Student: The target is a GIY-YIG nuclease family protein from Pseudomonadota, and the site is a mostly helical surface bordered by a strand and loops.

Target sequence: MTDWQQPWFVYLLECTSGRIYTGVTPVVDRRITQHVKGRGALFTKINRPTRLLAAKPFASQHEAMKIEKQVKKAGAVEKRTLAAIWASQHPLSPDAQALFNS

Starting minibinder, 86 residues: PSKKELEEARADMLIRQHAMNFNLTRRIVRKLKKQGVGVPYMKLVIAVLEVDKNELIKHFPKEKTEKLVKEIDEFIEELEEAIRAQ

Modelled complex:
Amino acid sequence: MTDWQQPWFVYLLECTSGRIYTGVTPVVDRRITQHVKGRGALFTKINRPTRLLAAKPFASQHEAMKIEKQVKKAGAVEKRTLAAIWASQHPLSPDAQALFNS
Amino acid sequence: PSKKELEEARADMLIRQHAMNFNLTRRIVRKLKKQGVGVPYMKLVIAVLEVDKNELIKHFPKEKTEKLVKEIDEFIEELEEAIRAQ
């Protein structure tokens, strides 16, 4: 696991439409909670999030935002394929997935 | 153990984690490339690898990371060559 002083995560959420939301946050669980409660982003208000596909830590916000920009440009297939790799490298917490079952 | 020894052990562990993650990425992406994964995906992988490489360079001594950095650069070139062939 990365041991940065304050890592920033690029994360991908699957939404009800099958669409994928890409975001950046220093605290994944808190950000997911905001999305689930309809407070996260217009995209996830319209397309309710259903699960966390992946979250990869980066050393800084700048690096995370750079990657977020590239991931947002990618198609759904590319996003899902990347997410599968990231989830293998950075296993997702059961606690984070439970946030969607409220 | 001394403070210096603890810091060195932590650095070695983090570099090993980076190497394991890179090796997993390389293995999976080579498999997908064999199956015909397209240019947009390879470009995305390159972008992520460039950031991972730069984090190694910024945060660890060159002598501890130069082999891994070279392996990452070689794989990036492998992907760039595959992109050019399309």
């Amino acid at each position: 696991m990365t041991d940065w002083q304050q890592p920033w995560f690029v994360y991908l959420l699957e939404c009800t439409s099958g669409r994928i939301y890409t975001g950046v946050t220093p605290v994944v669980d808190r950000r997911i909670t905001q999305h689930v409660k309809g407070r996260g982003a217009l995209f996830t208000k319209i397309n309710r999030p259903t699960r966390l596909l992946a979250a990869k830590p980066f050393a800084s916000q700048h690096e995370a935002m750079k990657i977020e920009k590239q991931v947002k440009k990618a198609g759904a297939v590319e996003k899902r394929t990347l997410a599968a790799i990231w989830a293998s490298q950075h296993p997702l917490s059961p606690d984070a997935q439970a946030l969607f079952n409220s | 153990p001394s403070k210096k020894e603890l810091e060195e052990a932590r650095a070695d562990m983090l570099i090993r984690q980076h190497a394991m993650n890179f090796n997993l990425t390389r293995r999976i992406v080579r498999k997908l490339k064999k199956q015909g994964v397209g240019v947009p995906y390879m470009k995305l992988v390159i972008a992520v690898l460039e950031v991972d490489k730069n984090e190694l360079i910024k945060h660890f001594p060159k002598e501890k990371t130069e082999k891994l950095v070279k392996e990452i650069d070689e794989f990036i070139e492998e992907l760039e060559e595959a992109i050019r062939a399309q």

How are swaps in this binder judged?

Tutor: Each variant is compared with the incumbent, the best design so far. All structures and effects on binding are computed, not measured.

Student: What does T25P do in the binder's first helix?

Tutor: It gives a poorer predicted binder. T25 hydrogen-bonds to target Q89, while the variant has no reliable placement on the target. Proline lacks the hydroxyl and tends to disrupt helices, and either could be responsible.

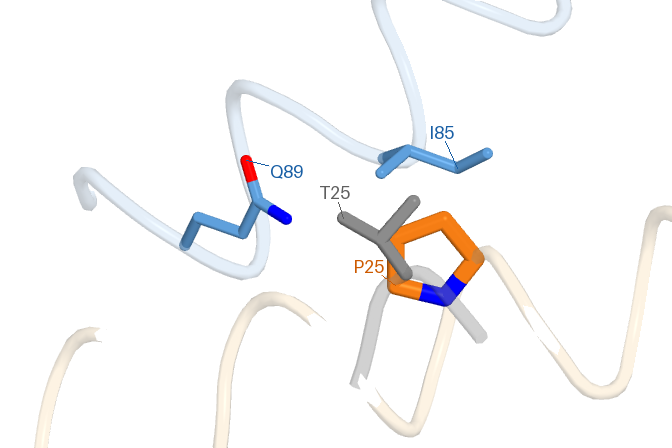
T25P beside target I85 and Q89, with the old side chain gray, the new one orange and target residues blue. Only one of the repeated predictions is pictured each time, with dashes for its possible hydrogen bonds; the text follows the consensus of the predictions, so the two can differ.

Student: And Q17I, in the same helix?

Tutor: This variant is a poorer predicted binder, and its position on the target is uncertain. Q17 has no consistent target partner, so the contacts don't explain the loss.

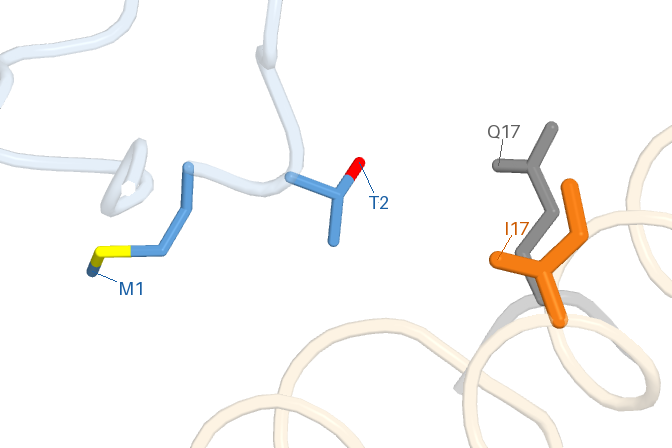
Q17I with target M1 and T2.

Student: How does N21L fare?

Tutor: It also makes a poorer predicted binder. N21 rests against target Q89 and hydrogen-bonds to it through its own backbone. With leucine, no dependable arrangement emerges, perhaps because a nonpolar side chain is less suited to that polar neighbour.

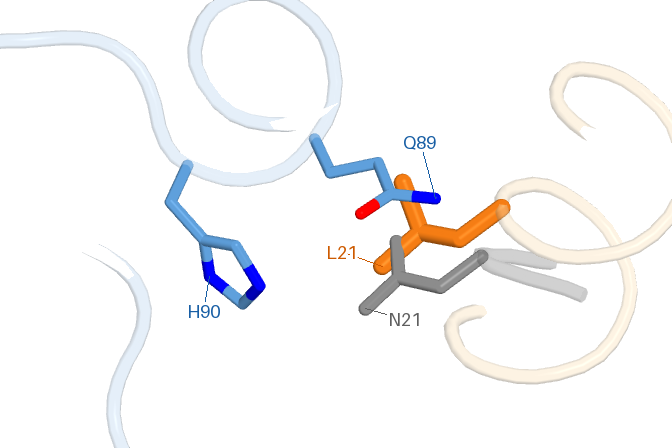
N21L near target Q89 and H90.

Student: What about L14N, earlier in that helix?

Tutor: The variant is a better predicted binder and becomes the incumbent. L14 only grazes target T2, whereas asparagine grazes both T2 and D3, and binder H59 gains a contact with target A59. A polar residue may suit this polar fringe better than leucine.

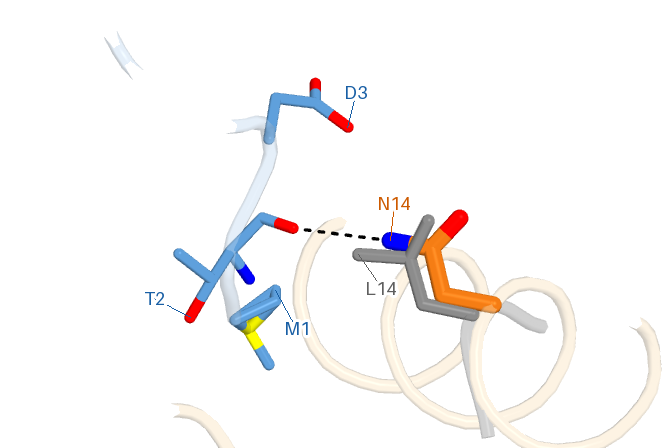
L14N alongside target M1, T2 and D3.

Student: In the second helix, what comes of A47P?

Tutor: A much poorer predicted binder. A47 lightly touches target I67 and Q70, and the variant cannot be placed with confidence. Proline probably distorts the helix that supplies much of the interface.

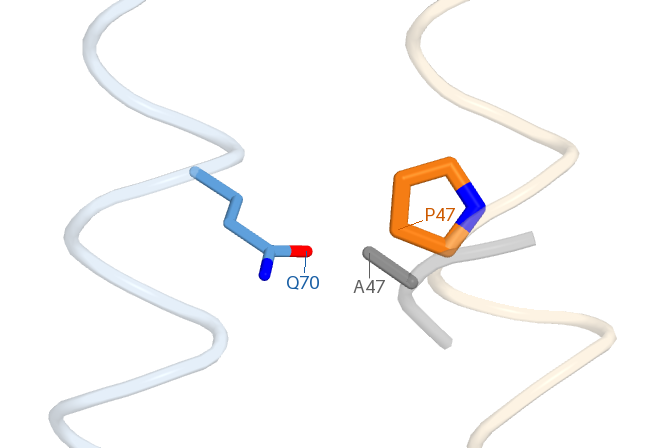
A47P next to target Q70.

Student: And its neighbour, with V48R?

Tutor: That is a much poorer predicted binder too. V48 nestles against target I67 and W86, while arginine leaves the docking unresolved. A long, charged side chain seems ill suited to this hydrophobic patch.

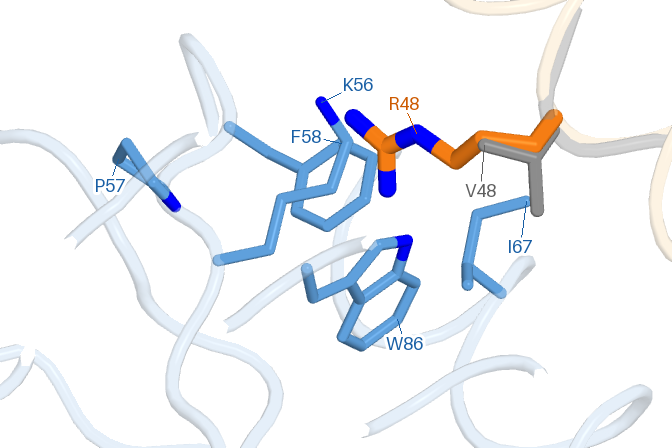
V48R laid onto the earlier pose, with target K56, F58, I67 and W86.

Student: What happens with E55L, further along?

Tutor: The result is a much poorer predicted binder. E55 lies against target F58, A59 and E63 and hydrogen-bonds to the backbone of A59. Leucine merely brushes A59, and binder H59 loses its contact there, although binder L32 gains target T81. The hydrogen bond and packing apparently outweigh any repulsion between E55 and the similarly charged E63.

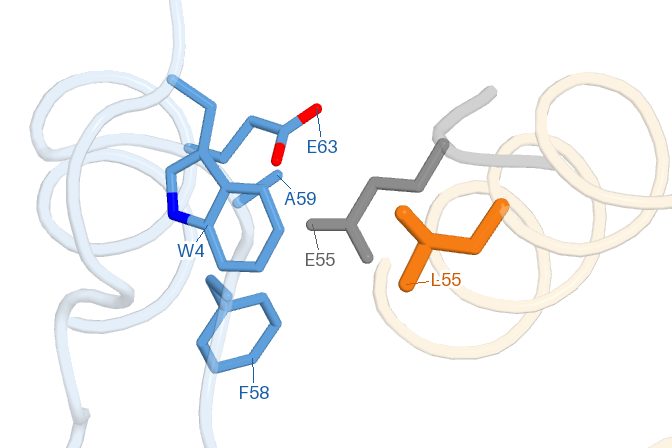
E55L among target W4, F58, A59 and E63.

Student: How about L44Q, also in the second helix?

Tutor: It yields a much poorer predicted binder. L44 fits against target Q70, V71 and L82, but the glutamine variant finds no convincing fit. Burying a polar amide against valine and leucine is probably costly.

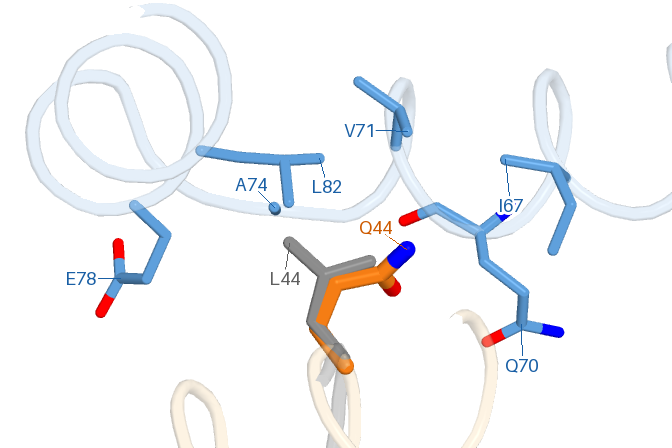
L44Q overlaid on the earlier pose, with target Q70, V71, E78 and L82.

Student: Back in the first helix, what does N21V do?

Tutor: This is a much poorer predicted binder. Valine keeps both the packing and the backbone hydrogen bond with target Q89, so the contacts offer no explanation. Since leucine also loses, the position may prefer a polar side chain.

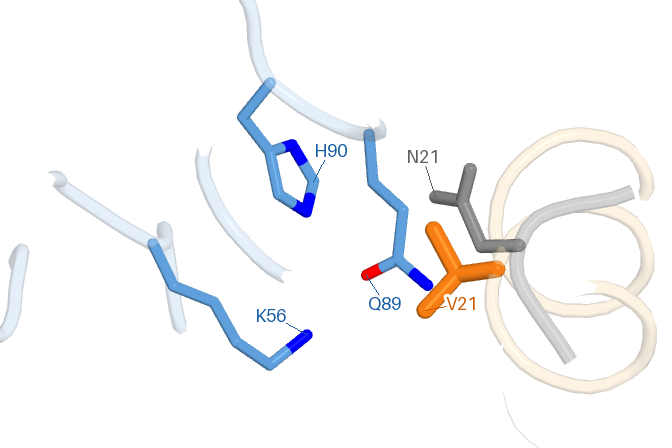
N21V with target K56, Q89 and H90.

Student: And D52I, in the second helix?

Tutor: It is a poorer predicted binder. The salt bridge from D52 to target K56 disappears, and isoleucine only skims target E63 and I67. The binder shifts: its L44 trades target Q70 for A74, its A47 picks up Q70, and its V51 leaves F58 and E63 for K66. The charge pair may help hold the helix in register.

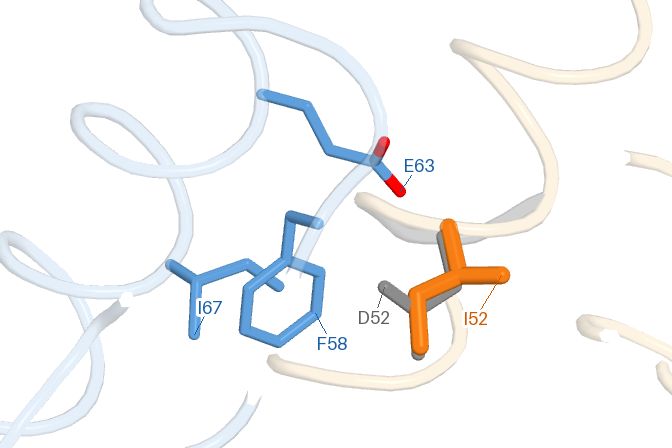
D52I near target F58, E63 and I67, with the old binder laid onto the new pose.

Student: Where does A47R land?

Tutor: It comes out as a much poorer predicted binder. Alanine's light contacts with target I67 and Q70 give way to an uncertain docking. Together with proline, this suggests a need for something both small and comfortable in a helix.

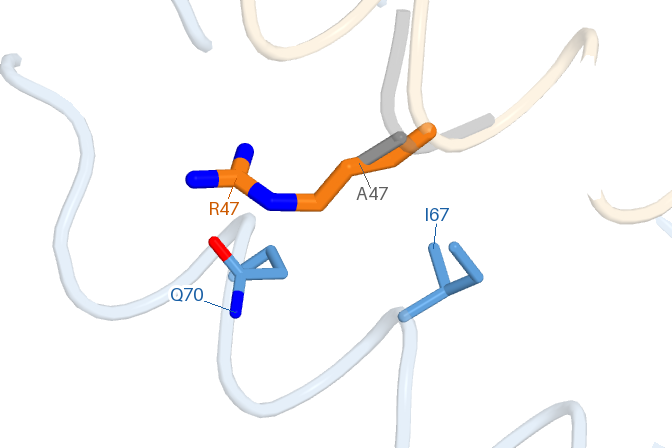
A47R superimposed on the earlier pose, beside target I67 and Q70.

Student: What about V48L?

Tutor: Leucine makes a poorer predicted binder. It keeps target I67 and W86 and adds K56 and F58, but the binder moves. Its L32 gains target T81, while its Y41 loses T81 and L82, and its N21 loses the hydrogen bond to Q89. As with arginine, extra length seems hard to accommodate, and local gains can cost contacts elsewhere.

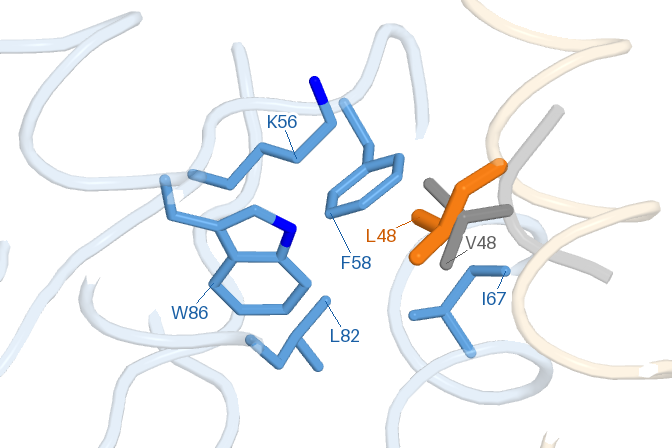
V48L among target K56, F58, I67, L82 and W86.

Student: How does H18R fare, in the first helix?

Tutor: It is a much better predicted binder, so the swap joins L14N in the incumbent. H18 hardly reaches target W4, whereas arginine lies against it. Its reach, and the attraction between a positive charge and an aromatic ring, plausibly account for the gain.

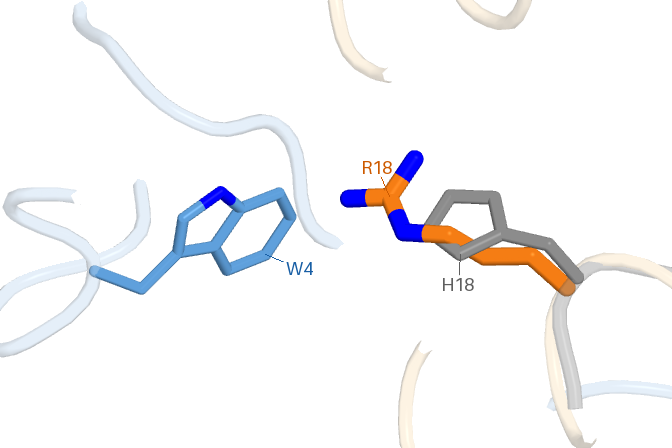
H18R beside target W4.

Student: And Y41L, early in the second helix?

Tutor: That gives a better predicted binder and is carried forward. Y41 contacts target E78, T81 and L82, and leucine keeps the first two. Binder P40 and L44 also gain packing against E78, so the smaller side chain may let this end of the helix settle closer.

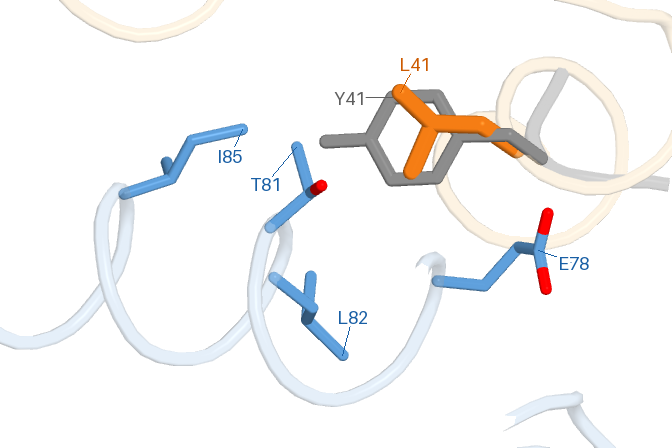
Y41L with target E78, T81, L82 and I85.

Student: What does D73E do in the third helix?

Tutor: It gives a comparable predicted binder, and the incumbent stays. The charge is preserved, and neither residue makes a lasting contact with the target.

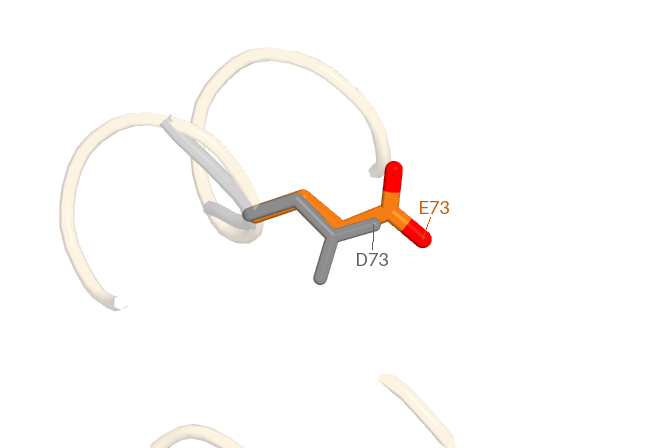
D73E, with no target residue close enough to draw.

Student: And R10Y, in the first helix?

Tutor: As a predicted binder it is about equal, so the swap is not kept. Neither arginine nor tyrosine engages the target consistently, which may be why such different chemistry matters so little.

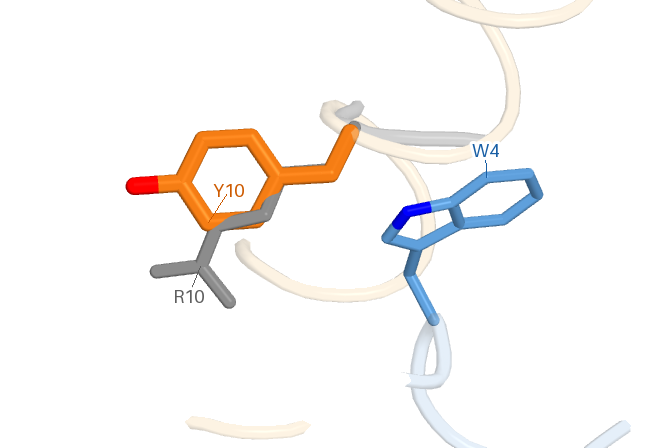
R10Y with target W4.

Student: Which design comes out best overall?

Tutor: The one carrying L14N, H18R and Y41L. It is a much better predicted binder than the start, with a confidently modelled interface.

Final sequence: PSKKELEEARADMNIRQRAMNFNLTRRIVRKLKKQGVGVPLMKLVIAVLEVDKNELIKHFPKEKTEKLVKEIDEFIEELEEAIRAQ

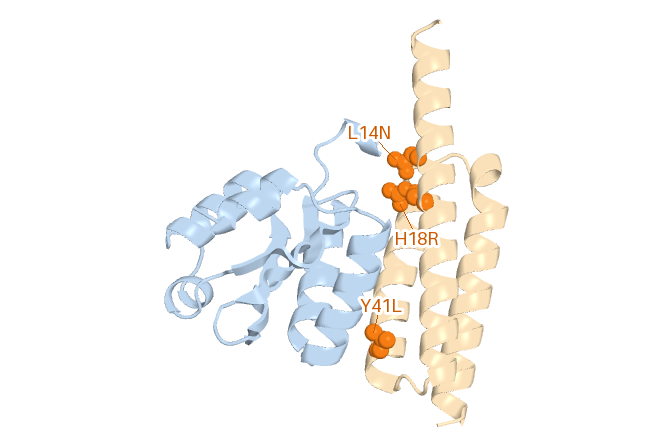
The final complex, target pale blue and binder pale orange, with side chains that differ from the start as orange spheres.

Student: So what does this target want from a binder?

Tutor: The predictions favor a hydrophobic face of modestly sized side chains on the binder's second helix: L41 against target E78 and T81, L44 against V71 and L82, V48 against I67 and W86, and V51 against F58 and I67, with a small A47 alongside.

Around that face, they favor polar partners: binder D52 for target K56, E55 for the backbone of target A59, and N21 and T25 for target Q89. Binder I28 covers target I85, R18 reaches target W4, and N14 sits at the polar fringe.

They disfavor proline in the contacting helices, a polar residue at binder position 44, longer side chains at 47 and 48, and hydrophobic replacements for binder Q17, N21, D52 or E55.